# A minibinder for a teleost SH3 domain-binding glutamic acid-rich-like protein

A helical glutamine stands out at this site on the SH3 domain-binding glutamic acid-rich-like protein of teleost fish: helices 2, 3 and 4 of an 89-residue minibinder converge on it. All structures here are computed, and every judgement about binding comes from a prediction, not a measurement.

Target sequence: MSVVVYFSSAGGSREVKQQQNEIFQFLDAKKIIYRTLDITQSPDLKDEMRKKVGNPSAIPPQVFNGDKYCGDYQAFFNAVEDGKPEKFFKL

Starting design: PSERTRREAERIVREVAEPSLRAGAKPFRFLVALNSYLDKNVEDDAVADEAWRIYYEEIGPEYFERMGASEAELEANRRGARRNAAQNQ

Predicted structure:
Amino acid sequence: MSVVVYFSSAGGSREVKQQQNEIFQFLDAKKIIYRTLDITQSPDLKDEMRKKVGNPSAIPPQVFNGDKYCGDYQAFFNAVEDGKPEKFFKL
Amino acid sequence: PSERTRREAERIVREVAEPSLRAGAKPFRFLVALNSYLDKNVEDDAVADEAWRIYYEEIGPEYFERMGASEAELEANRRGARRNAAQNQ
Repeated sequence: MSVVVYFSSAGGSREVKQQQNEIFQFLDAKKIIYRTLDITQSPDLKDEMRKKVGNPSAIPPQVFNGDKYCGDYQAFFNAVEDGKPEKFFKL
Repeated sequence: PSERTRREAERIVREVAEPSLRAGAKPFRFLVALNSYLDKNVEDDAVADEAWRIYYEEIGPEYFERMGASEAELEANRRGARRNAAQNQ
């Protein structure tokens, strides 16, 4: 199992950039191993993210664990508020 | 940033931090609360940018220690500071 976060290092609103940072800080603080894919590095990565989500308008951040889709920022936020972030990451 | 901008930004960060600290919130909740506050209440980009710098580089670490942050949480915040600096170019 491996957590992967698609994110954007450039562009997007300031709020979205900090939402990405929230996810990264949570993973770092919990010492959860993850990889990142920066969609600004290749148009193929953005297309890949959108295909895997099943939404051609999907925006980062998008979180996966292996082939399983975990969700977007709102899903992450809701899971943390519910006290069950482990279920969001499918750990 | 101007002195007025810095003072306003610092006030904002402390006004979010103090209730979080009193409620016993963990550092992660402080981060989330600040982002929500800035998105909803602050349209001046200079103030918002300075608030994030103050959070990551100055006041945040102070409050994290008062909140009982673990070493992992402090390191995670330092990584966040580097991401924030890189994103602001």

The glutamine is target Q18. Target residues are always labelled as such, and all others belong to the binder. Each variant is built on the running best, initially the starting design, and compared with it. Replacements carry forward only where stated.

## Helix 4 and its neighbours

R79A, in helix 4, comes out level with the start in the prediction. Arginine rests against target D28, whereas alanine hardly reaches it, so this packing appears dispensable.

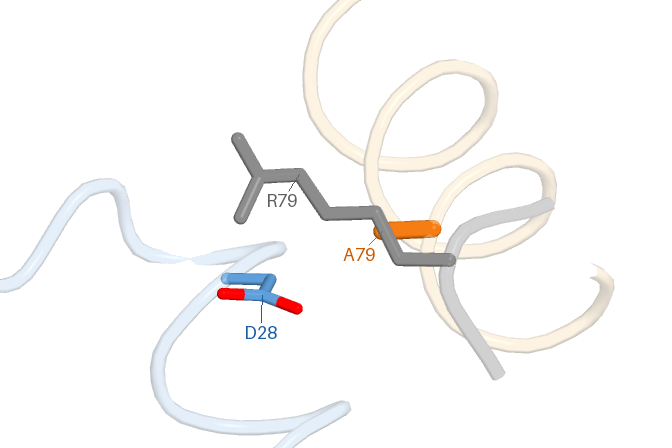
R79A beside target D28, with the old side chain in gray, the new one in orange and the target in blue. Here and below, any dashes link polar atoms that lie close in one sampled model; the text follows the consensus of the predictions, so the two can differ.

Combining Y56N in helix 3 with Q87Y in helix 4 puts the design far behind. Originally, Y56 hydrogen-bonds to target Q18, while Q87 lies against target K17 and hydrogen-bonds to target N21. The variant cannot be placed reliably on the target, so its contacts are unknown, and neither replacement can be blamed alone.

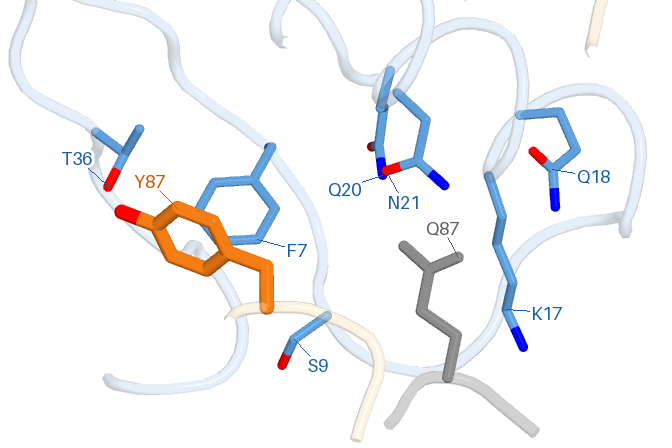
Q87Y, overlaid on the earlier design's pose, near target K17, Q18 and N21.

A76L with G80D, both in helix 4, also falls far behind. A76 sits against target D28 and A29, and G80 grazes target N21 and Q25. Larger side chains may not fit where the helices approach, but the prediction offers no dependable arrangement in which to check this.

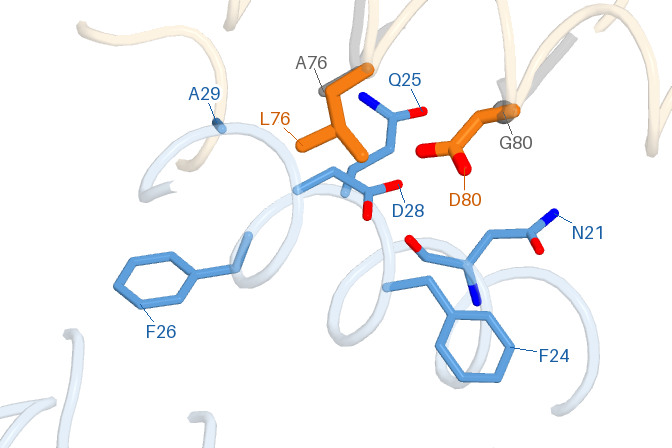
A76L and G80D, overlaid on the earlier design's pose, near target N21, Q25, D28 and A29.

The variant pairing L31R in helix 2 with R83M in helix 4 comes out behind. Position 31 gains a salt bridge to target E22 but stops touching target Q25. Methionine at 83 retains contact with target F24 and adds target N21, but, being uncharged, forfeits the salt bridge to target D28. Among other shifts, N35 loses its hydrogen bond to target E22. Either replacement could be responsible.

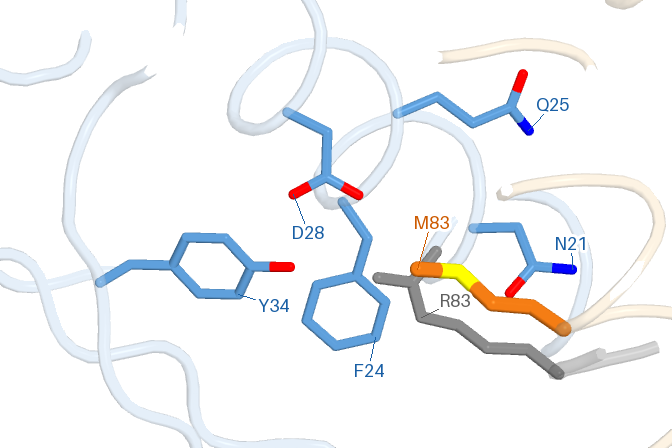
R83M among target N21, F24 and D28.

Q87A trails the running best in the prediction. Alanine cannot supply the side-chain hydrogen bond to target N21 and only brushes target K17, suggesting that glutamine's reach and amide are useful here.

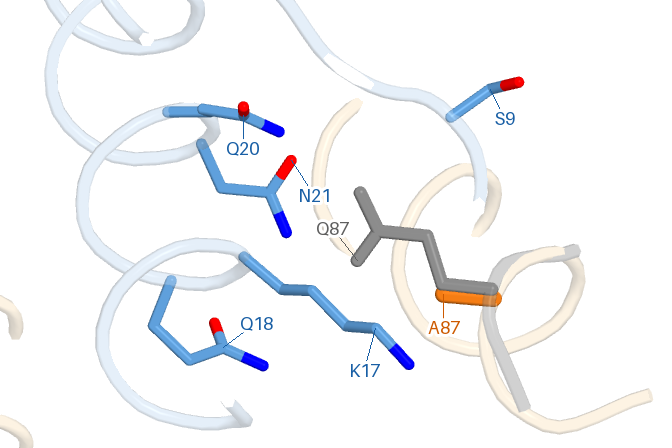
Q87A with target K17 and N21.

Q87E likewise comes out behind. Glutamate is about the size of glutamine and might be expected to pair with target K17, yet it only skims that lysine and target S9. As with alanine, the missing hydrogen bond to target N21 is a plausible cause.

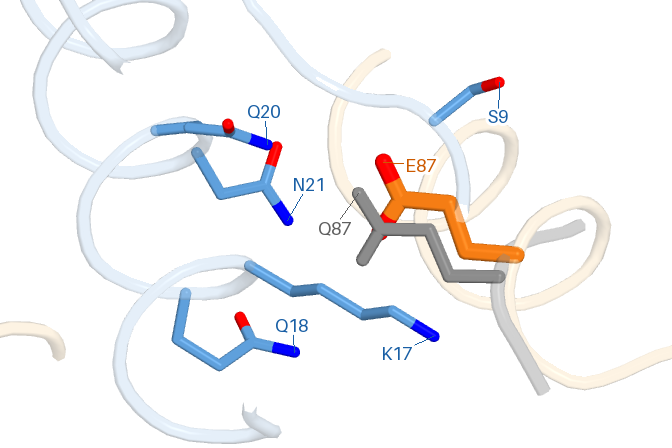
Q87E with target S9, K17 and N21.

## Helix 3 and the near end of helix 4

Together, D45E in helix 3 and E73L in helix 4 land far behind. Either acid at 45 forms a salt bridge with target R14, and either residue at 73 makes only glancing contact with target A29. These contacts do not explain the drop.

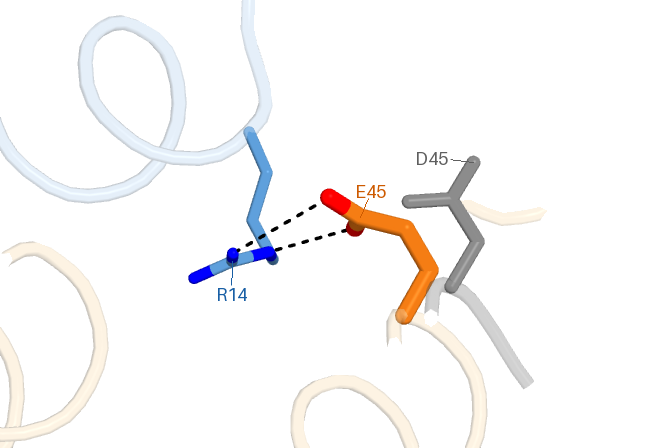
D45E next to target R14.

W52I, in helix 3, comes out ahead in the prediction and becomes the running best. Tryptophan leans on target Q18, which the smaller isoleucine scarcely meets. N35 gains a hydrogen bond to that glutamine as N84 loses one, Y55 and Y56 gain hydrogen bonds to target Q25, and D39 leaves target E15. Removing the bulky ring may let the neighbours settle more favorably.

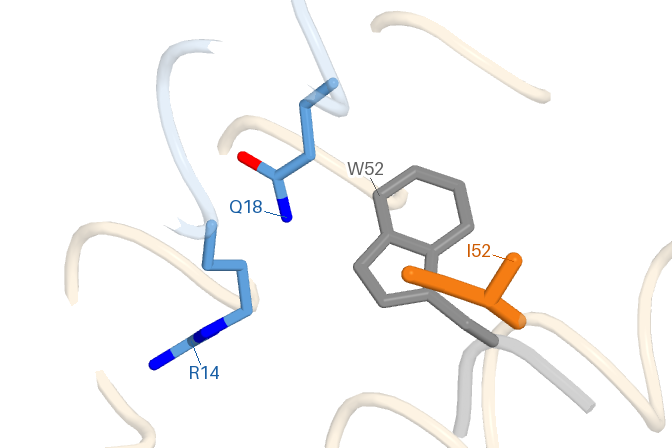
W52I with target R14 and Q18.

Y63I, further along helix 3, moves the design ahead and is carried forward with W52I. Neither side chain has a persistent target contact, and the bonds from Y55 and Y56 to target Q25 disappear. The contacts leave the gain unexplained, though an effect on the binder's own packing is possible.

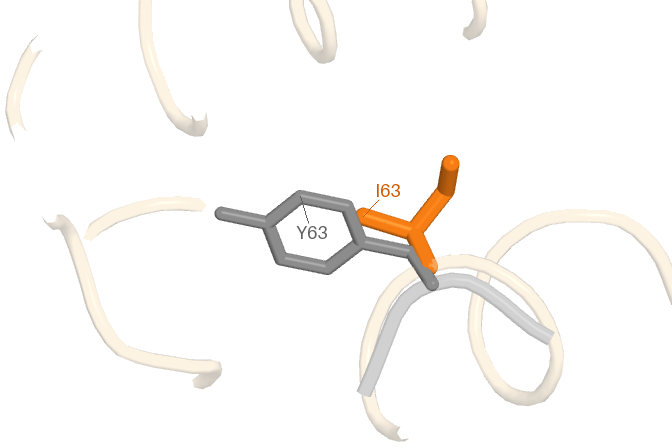
Y63I, with no target residue close enough to be drawn.

A76L alone comes out far behind. Leucine still lies against target D28 and A29, but the backbone hydrogen bond that A76 makes to target Q25 in the running best is gone. The glutamine instead forms a backbone hydrogen bond with P27, and A72 loses target K31. The added bulk probably disturbs the seating of helix 4, which would also fit the earlier result with G80D.

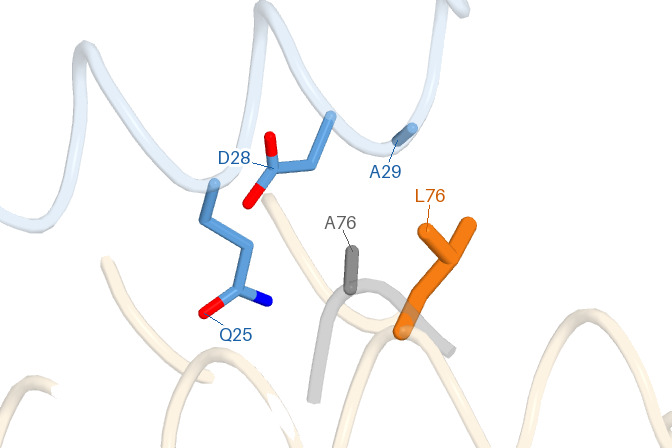
A76L facing target Q25, D28 and A29.

## Helix 2 and the edges of the interface

With D39L in helix 2 and N77L in helix 4, the design comes out ahead, and both join the running best. D39 has only marginal contact with target R14 and Q18, whereas leucine settles against target E15. Position 77 gives up a faint contact with target Q25. Elsewhere, F28 gains packing against target V80, N35 a backbone hydrogen bond to target Q18, and Y55 a hydrogen bond to target Q25. Removing a negative charge near target E15 may help, although the two replacements are not tested separately.

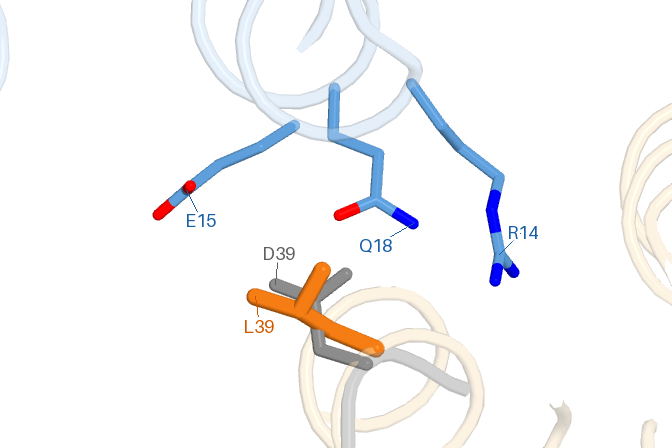
D39L near target R14, E15 and Q18.

R29Y, in helix 2, leaves the prediction about where it was. The salt bridge to target E81 gives way to a hydrogen bond, with the ring lying against target F77 and E81, while Q87 slips off target K17. The gains and losses seem to balance, and R29 stays.

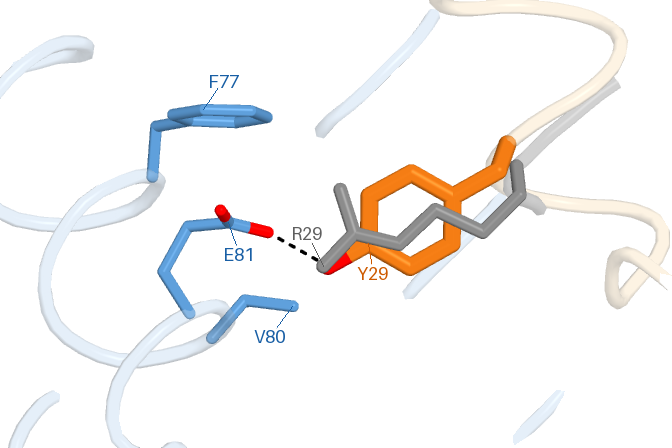
R29Y beside target F77, V80 and E81.

At the end of helix 4, N88Y ties with the running best. Asparagine hydrogen-bonds to target K17, but tyrosine merely grazes it, and Q87 also loses its packing there. Contact with this lysine appears to contribute little.

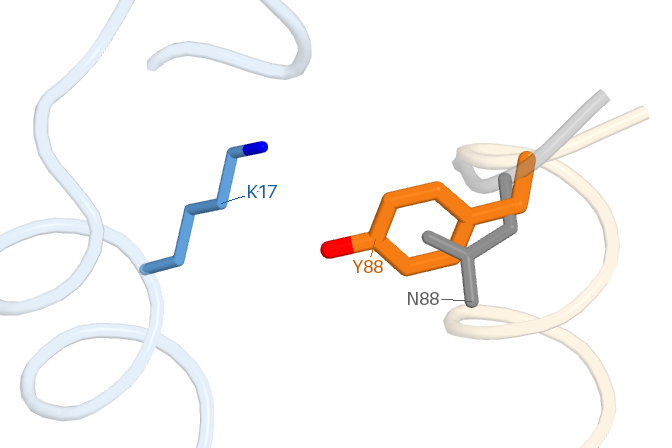
N88Y next to target K17.

N35T, in helix 2, falls behind in the prediction. Threonine preserves the packing against target Q18 and the hydrogen bond to target E22, but not the backbone hydrogen bond to target Q18. Backbone bonds linking L38 and V42 to target R14 vanish too, as does V32's contact with target E22. The branched side chain may shift helix 2, at a cost that new contacts from I52 to target Q18 and Q87 to target N21 do not offset.

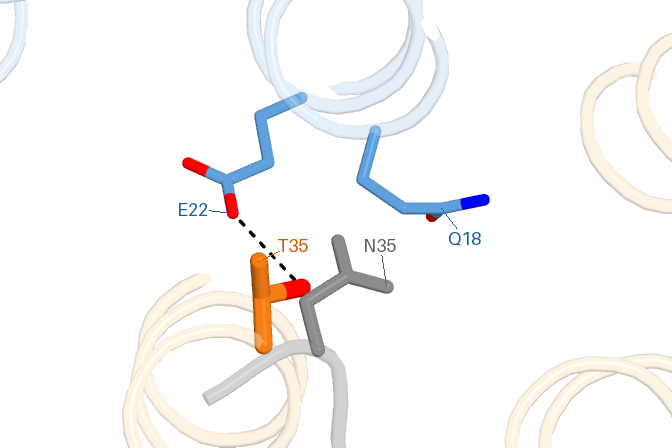
N35T with target Q18 and E22.

## Helices 3 and 4 around target K17 and Q18

Q87E, now made on the current running best, comes out level. Packing against target K17 gives way to a light touch on target S9, and N88 loses its bond to the lysine. In this background Q87 already lacks the hydrogen bond to target N21, which may be why the same replacement was costly earlier but is neutral here.

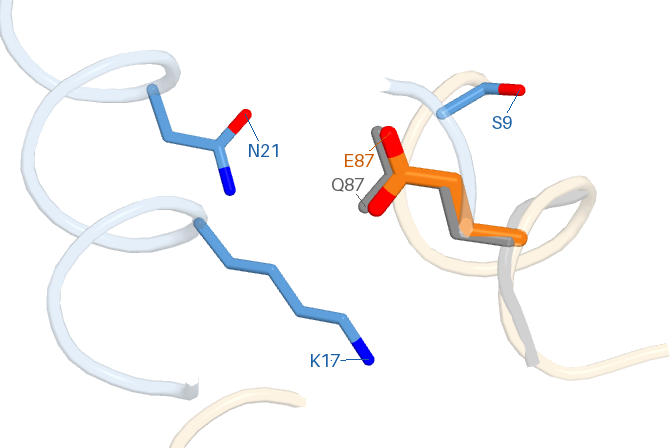
Q87E near target S9, K17 and N21.

I52Q with L74K finishes neither ahead nor behind. I52 has no lasting target contact by this stage, and glutamine only just reaches target Q18. Position 74 stays clear of the target, and V32 loses contact with target E22. The result fits the idea that W52I helped by removing bulk, without a particular need for isoleucine.

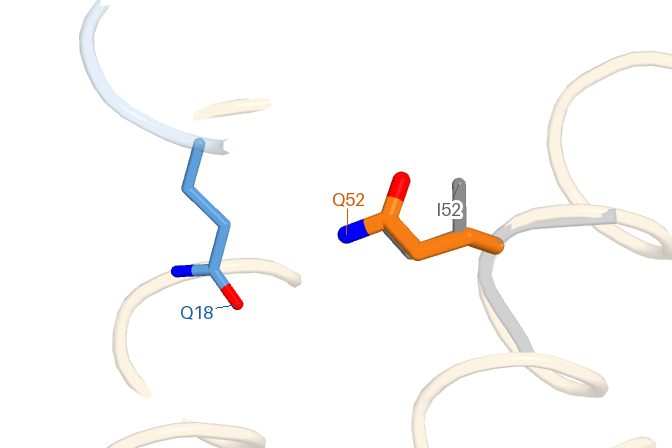
I52Q beside target Q18.

## The interface as a whole

The overall best design carries D39L, W52I, Y63I and N77L. It comes out far ahead of the start, with a confidently predicted interface.

Final design: PSERTRREAERIVREVAEPSLRAGAKPFRFLVALNSYLLKNVEDDAVADEAIRIYYEEIGPEIFERMGASEAELEALRRGARRNAAQNQ

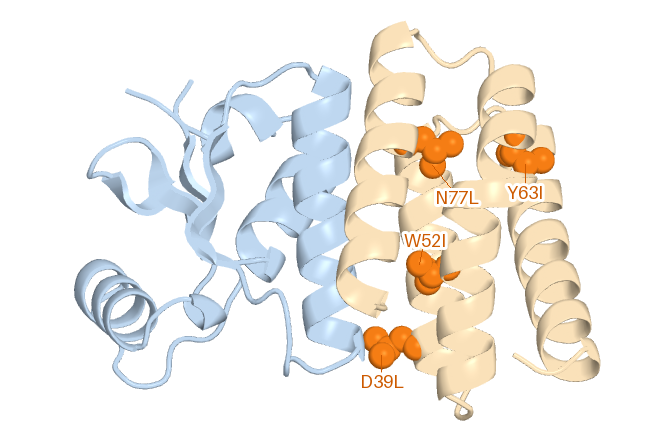
The final complex, with the target in pale blue, the binder in pale orange and side chains that differ from the start as orange spheres.

The favored model centres on helix 2. Aromatic F28 lies against target E22, F26, F76 and V80, supported by hydrophobic L31 and V32, although none of these is varied in isolation. Complementary charges surround them: R29 pairs with target E81, D45 with target R14, and R79 and R83 with target D28. Tyrosine at 29 or 88 and alanine at 79 are tolerated.

The predictions favor asparagine at 35 to engage target Q18 and E22, a small alanine at 76, something less bulky than tryptophan at 52, and glutamine at 87 where it can bond to target N21. They also prefer isoleucine to tyrosine at 63, away from the interface, and leucines at 39 and 77 as a pair, which places an uncharged side chain beside target E15. They disfavor leucine at 76, threonine at 35 and, as combinations, Y56N with Q87Y, L31R with R83M, and D45E with E73L.